# Mutating an antibody Fv against a YqcC-like protein from Reinekea

Target, a YqcC-like domain-containing protein (possibly one domain of it): MSQDVCHLLDQCQALMERQNQWQTIAPLPRKLMSTAPFMVDTLSFLEWFQWVYIARLRALIEAGQPLPQGALVAPYAEESLKADGAENPELIALIRQLDELI

Starting Fv: VH: QVQLVQSGAEVKKPGASVKVSCKASGYDFFMYLIHWVRQAPGQRPEWMGWIYLFFGITKYSQKFQDRVNLTRDTSASTVFMELINLRFEDTAIYYCIRGRNGDPWGQGTLVTVSS VL: EIVLTQSPLSLPVTLGQPASISCRSSQDLTSSLGVIQLNWFQQRPGQSPRRLIYKGSNRSSGVPDRFSGSGSGTDFTLRISRVEAEDIGVYYCMQNKGYTWTFGQGTRLEIK

The site combined helices and loops of the target. In the starting design, the heavy chain covered the loop from Q69 to L72, a hydrophobic patch at P37, F38 and W48, and a helical face bearing P75, Y76 and E79. The light chain lay mainly against the target's C-terminal end, from Q97 to I102.

All structures and binding outcomes here came from a prediction model, and none was measured. Each step tested a mutation on the incumbent, the best design up to that point. H: and L: mark the binder's heavy and light chains, and residues without a prefix belong to the target. Numbering runs sequentially along each chain rather than following an antibody scheme.

## CDR-L1 beside E100

Step 1, L:V35Y, was predicted to destabilize the complex. The valine had rested against E100, whereas the tyrosine variant could not be placed on the target reliably. A large ring may have been hard to accommodate, but there were no trustworthy contacts to check that against.

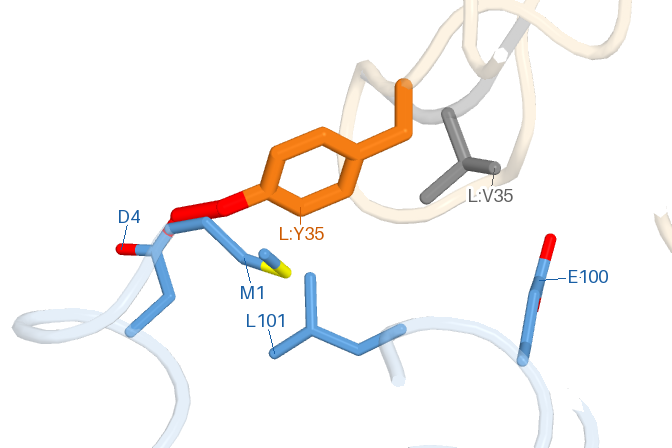
L:V35Y near target E100 and L101, with the old side chain in gray, the new one in orange and target residues in blue. Dashes in these pictures mark polar contacts in a single prediction; the discussion ignores those that don't recur across predictions.

In step 2, L:V35S also gave a poorer predicted binder, again with an uncertain binding geometry. Serine is small and polar, so excess bulk could not account for both results. The inference was that valine's compact, nonpolar shape suited the spot beside E100, and it stayed.

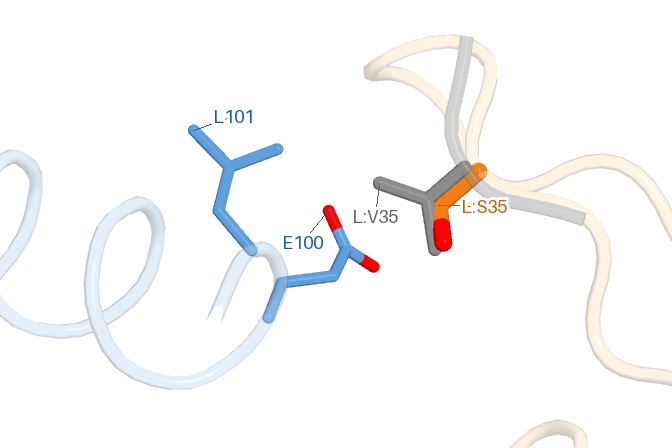
L:V35S with target E100 and L101.

## CDR-H2 at E79

The calculation strongly favored H:I57K in step 3, and it became the incumbent. Isoleucine had lain against E79, while the lysine made no consistent target contact in this model, so direct contacts did not explain the gain. A positive charge near an acidic residue was a plausible contributor, since that attraction needs no fixed pairing.

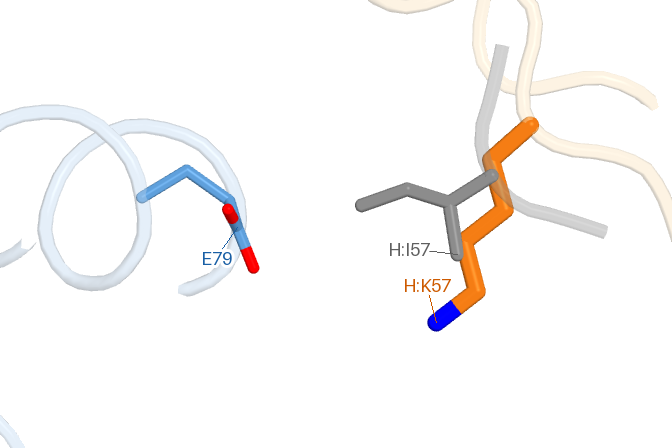
H:I57K with target E79.

## The flanks at P37 and Q97

Step 4 introduced H:F30M in CDR-H1 and left the predicted stability essentially unchanged. Methionine met P37 as phenylalanine had, suggesting that a flexible hydrophobic chain could stand in for the ring. Elsewhere, L:K55 lost its hydrogen bond to the I102 backbone. The incumbent kept H:F30.

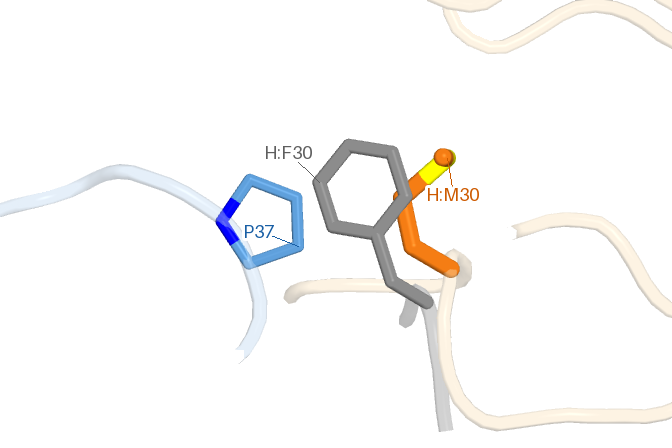
H:F30M with target P37.

L:L33I, in step 5, was neither superior nor inferior by the score. This CDR-L1 leucine had been touching Q97 and E100, and isoleucine reached L101 as well, while H:F54 lost contact with V40. Rearranging the branches of the side chain brought no net benefit, so leucine remained.

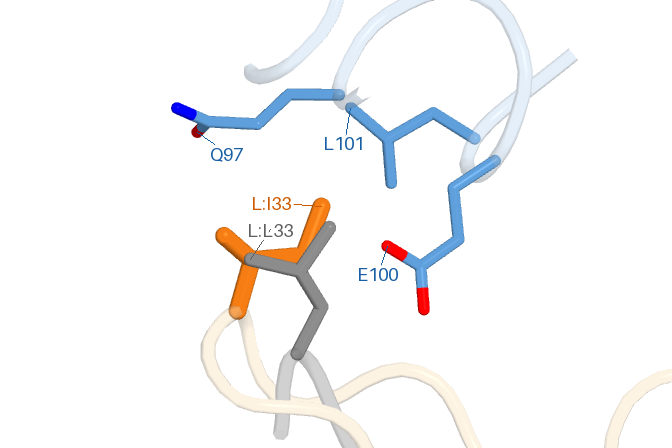
L:L33I with target Q97, E100 and L101.

## CDR-H3 near D99

With H:R100M, step 6 produced a comparable predicted binder. Arginine had hydrogen-bonded to the D99 backbone and leaned on E100. Methionine held no lasting target contact, and L:Y99 came away from L72. The arginine was retained, although its charge and hydrogen bond appeared dispensable.

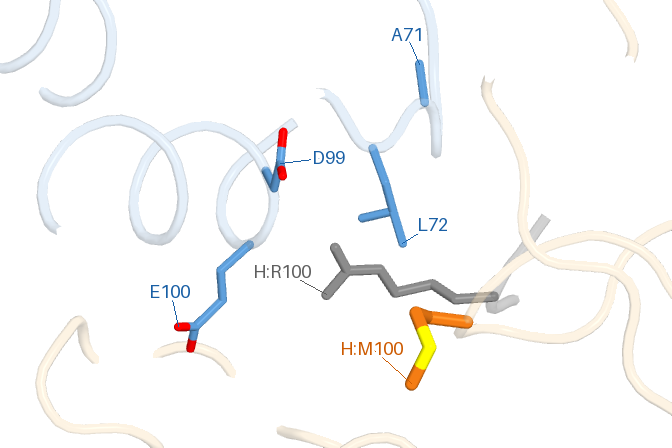
H:R100M with target A71, L72, D99 and E100.

Step 7 tried H:R100F, which the calculation disfavored. The ring settled against L72 in place of arginine's contacts with D99 and E100. Methionine had given up those same contacts without penalty, so the likelier problem was a broad, rigid side chain where a slender, flexible one fitted.

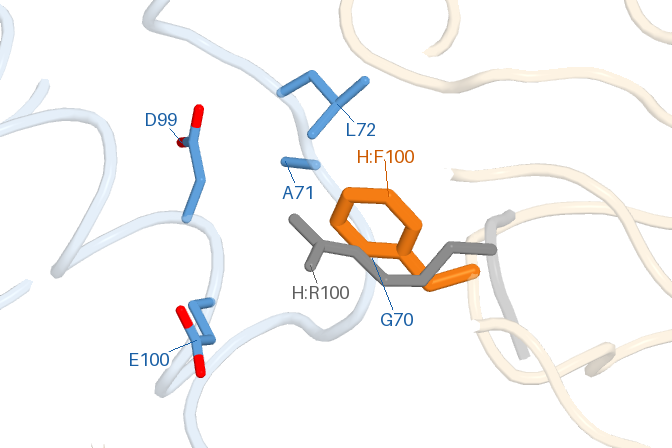
H:R100F with target G70, A71, L72, D99 and E100.

## CDR-H1 at P37

H:F30I was inferior by the score in step 8. Isoleucine still touched P37, so the contacts alone did not account for the drop. Given that methionine had been tolerated, isoleucine's shorter reach or its branch next to the backbone may have suited this loop less well.

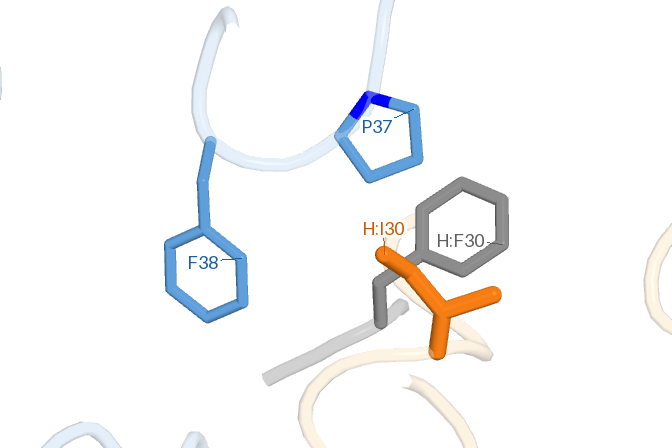
H:F30I with target P37 and F38.

## CDR-H2 along P75 and Y76

In step 9, H:F55L was predicted to stabilize the complex substantially, and it joined H:I57K in the incumbent. Phenylalanine had lain against Y76 and E79, whereas leucine met P75 and E79. The smaller aliphatic side chain may have nestled more closely against the proline and let the loop sit better on the helix.

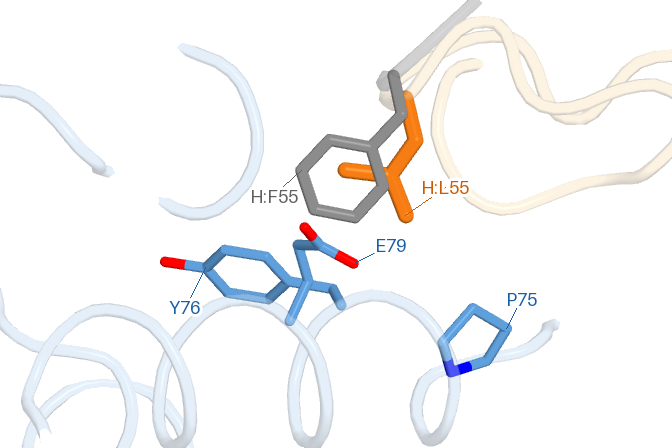
H:F55L with target P75, Y76 and E79.

H:Y52K made step 10 a much poorer predicted binder. Tyrosine had combined a hydrogen bond to the L72 backbone with packing against P75, and the lysine variant had no dependable docked structure. Lysine can donate hydrogen bonds too, but it probably could not replace a rigid ring in these largely nonpolar surroundings. H:Y52 was kept.

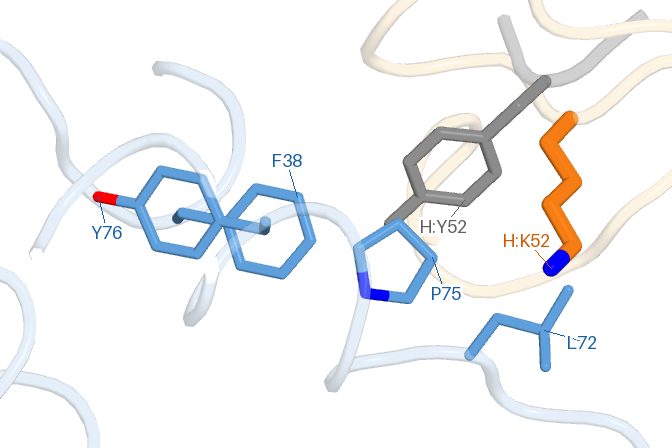
H:Y52K with target F38, L72, P75 and Y76.

## The rim at R56 and Q69

Step 11, H:D28W in CDR-H1, was favored by the calculation and carried forward. In the incumbent, the aspartate had formed a salt bridge with R56. Tryptophan packed against both R56 and Y53, while L:Y99 lost contact with L72. An indole offers a broad face to arginine and aromatic side chains, which may have been worth more than a salt bridge competing with water.

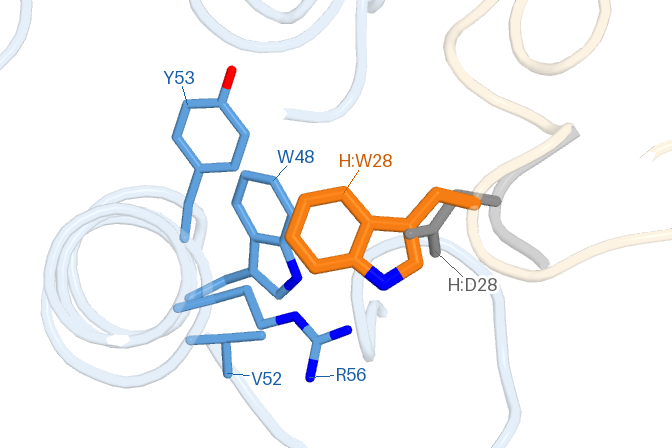
H:D28W with target W48, V52, Y53 and R56.

The CDR-H3 mutation H:N101H made little difference to the score in step 12. Asparagine had hydrogen-bonded to Q69, but histidine only grazed Q69 and I102, and L:K55 lost its bond to the E100 backbone. Those polar contacts seemed to contribute little on balance. Asparagine stayed.

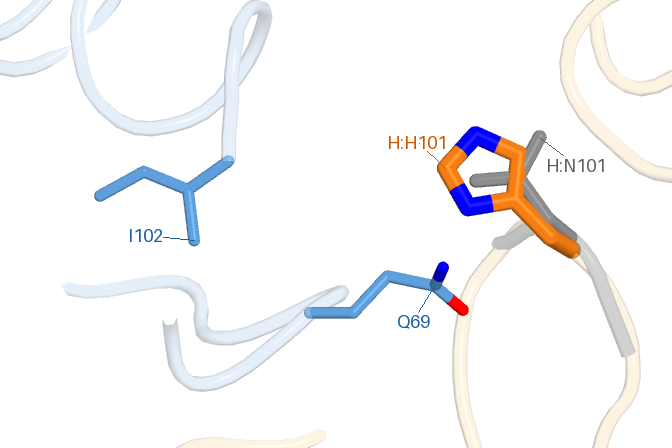
H:N101H with target Q69 and I102.

## Around L72 and E79

Step 13 brought H:L33Y, predicted to destabilize the complex severely. Both the original CDR-H1 leucine and the tyrosine contacted L72, so no lost partner explained the result. The longer ring and its hydroxyl may have fitted badly where leucine had met leucine.

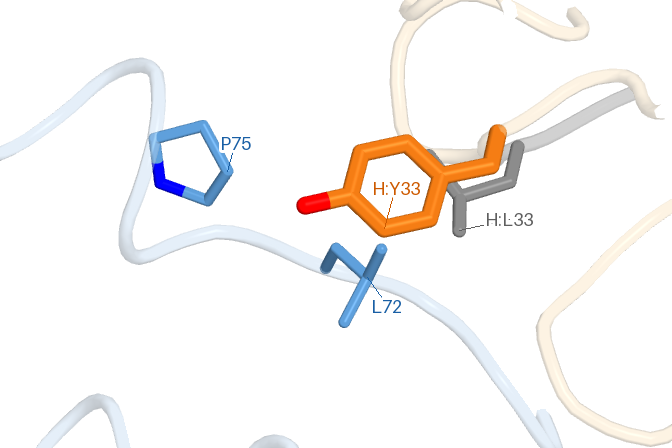
H:L33Y with target L72 and P75.

In step 14, H:K57H was about level with the incumbent as a predicted binder and was not adopted. By this stage the lysine had been modelled against E79, forming a salt bridge, while histidine merely brushed that residue. Since histidine is mostly uncharged at neutral pH, the gain in step 3 may have owed more to replacing a hydrophobic residue with a polar one than to ion pairing.

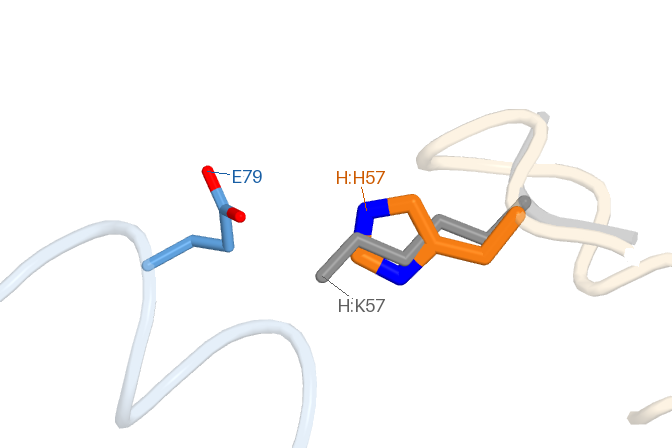
H:K57H with target E79.

The calculation heavily disfavored H:L33A in step 15. Alanine scarcely reached L72, which leucine had packed against, and H:R100 lost its hydrogen bond to the D99 backbone. Together with the tyrosine result, this suggested a tight size requirement: enough hydrocarbon to cover L72, without crowding it. H:L33 remained.

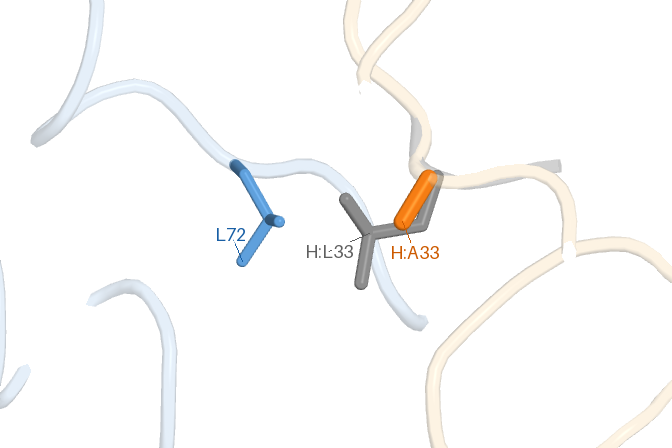
H:L33A with target L72.

## CDR-L1 along the C-terminal helix

For L:L33Q in step 16, the score hardly moved. Leucine had lain against Q97, E100 and L101. Glutamine preserved the packing with Q97 and L101 and added hydrogen bonds to the Q97 backbone and to E100. These may only have repaid the cost of taking polar groups out of water, and the incumbent was unchanged.

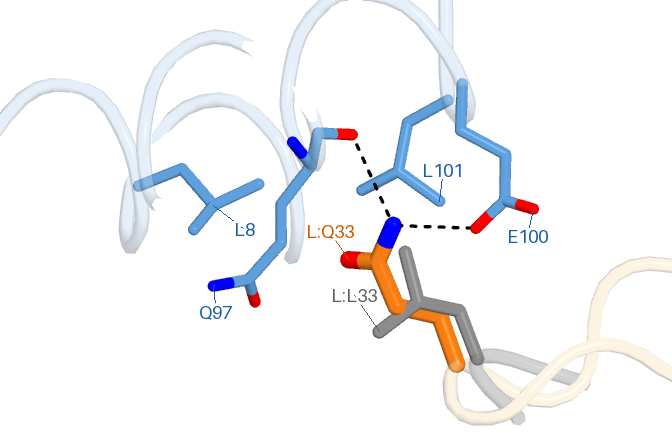
L:L33Q with target L8, Q97, E100 and L101.

## CDR-H2 between P37 and Y76

Step 17, H:F54L, yielded a poorer predicted binder. Phenylalanine had spanned P37, F38 and Y76, and leucine kept F38 and Y76 but exchanged P37 for V40. New contacts appeared elsewhere, between H:Y27 and R56, H:W28 and P68, and L:Y99 and L72, yet did not compensate. A flat ring apparently suited this proline and aromatic cluster better.

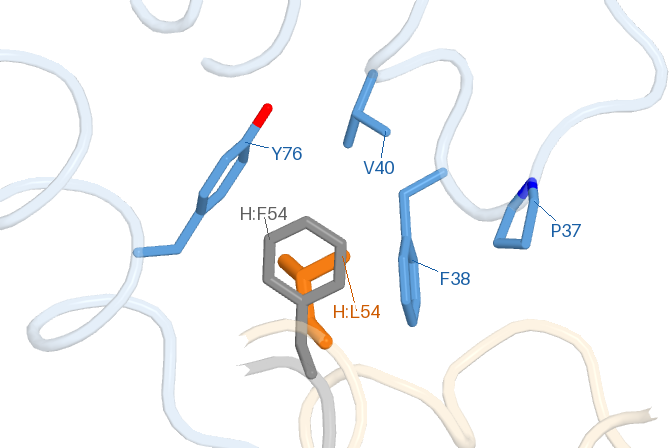
H:F54L with target P37, F38, V40 and Y76.

H:F54Y was neither favored nor disfavored in step 18. Tyrosine reproduced phenylalanine's contacts with P37, F38 and Y76, supporting the idea that the ring mattered and the hydroxyl added little. Phenylalanine stayed.

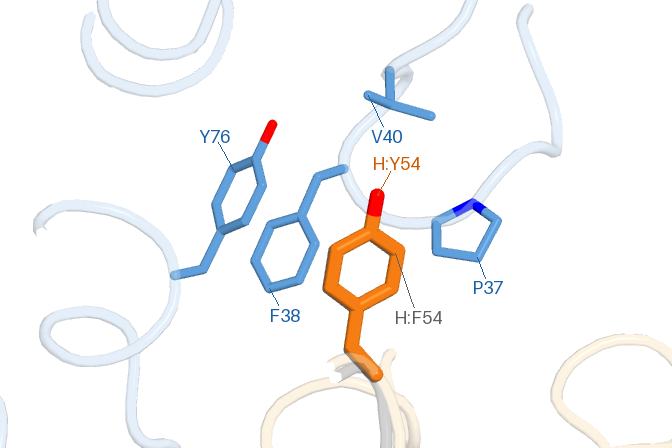
H:F54Y with target P37, F38, V40 and Y76.

## The resulting interface

The best design carried H:D28W/H:F55L/H:I57K, with the light chain unchanged. It was a far better predicted binder than the starting Fv, and its interface was modelled with confidence.

Final Fv: VH: QVQLVQSGAEVKKPGASVKVSCKASGYWFFMYLIHWVRQAPGQRPEWMGWIYLFLGKTKYSQKFQDRVNLTRDTSASTVFMELINLRFEDTAIYYCIRGRNGDPWGQGTLVTVSS VL: EIVLTQSPLSLPVTLGQPASISCRSSQDLTSSLGVIQLNWFQQRPGQSPRRLIYKGSNRSSGVPDRFSGSGSGTDFTLRISRVEAEDIGVYYCMQNKGYTWTFGQGTRLEIK

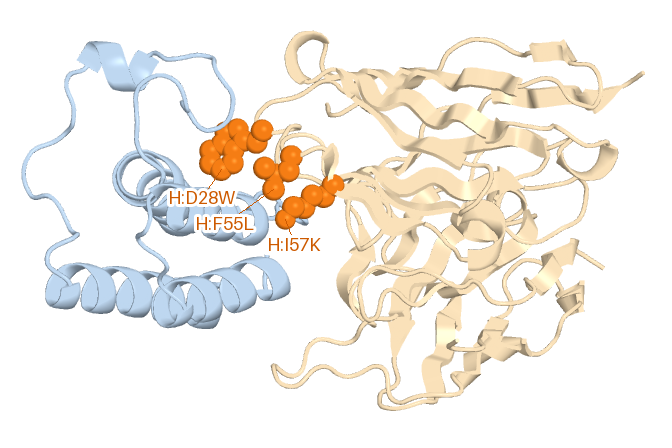
The whole final complex, with the target in pale blue, the binder in pale orange and side chains that differ from the start as orange spheres.

## What this target wanted from a binder

The predictions favored a closely fitted core around L72, with leucine at H:33 and tyrosine at H:52 to reach the L72 backbone and cover P75. Neighboring H:M31 and H:Y32 also hydrogen-bonded to the backbone of that target loop, although neither was varied.

Around this core, the calculation preferred an aromatic ring at H:54 for P37, F38 and Y76, leucine at H:55 against P75, and tryptophan at H:28 across Y53 and R56. Beside E79, it favored a polar residue at H:57, with lysine and histidine about equal. Phenylalanine or methionine served at H:30, and valine was the best residue tried at L:35. L:33 and H:101 tolerated the alternatives tested, and H:100 accepted either of the long, flexible side chains, arginine and methionine.

The predictions argued most strongly against tyrosine or alanine at H:33 and lysine at H:52. They also disfavored tyrosine or serine at L:35, isoleucine at H:30, leucine at H:54 and phenylalanine at H:100. Overall, the fit of each side chain appeared to matter more to predicted binding than adding hydrogen bonds or preserving salt bridges.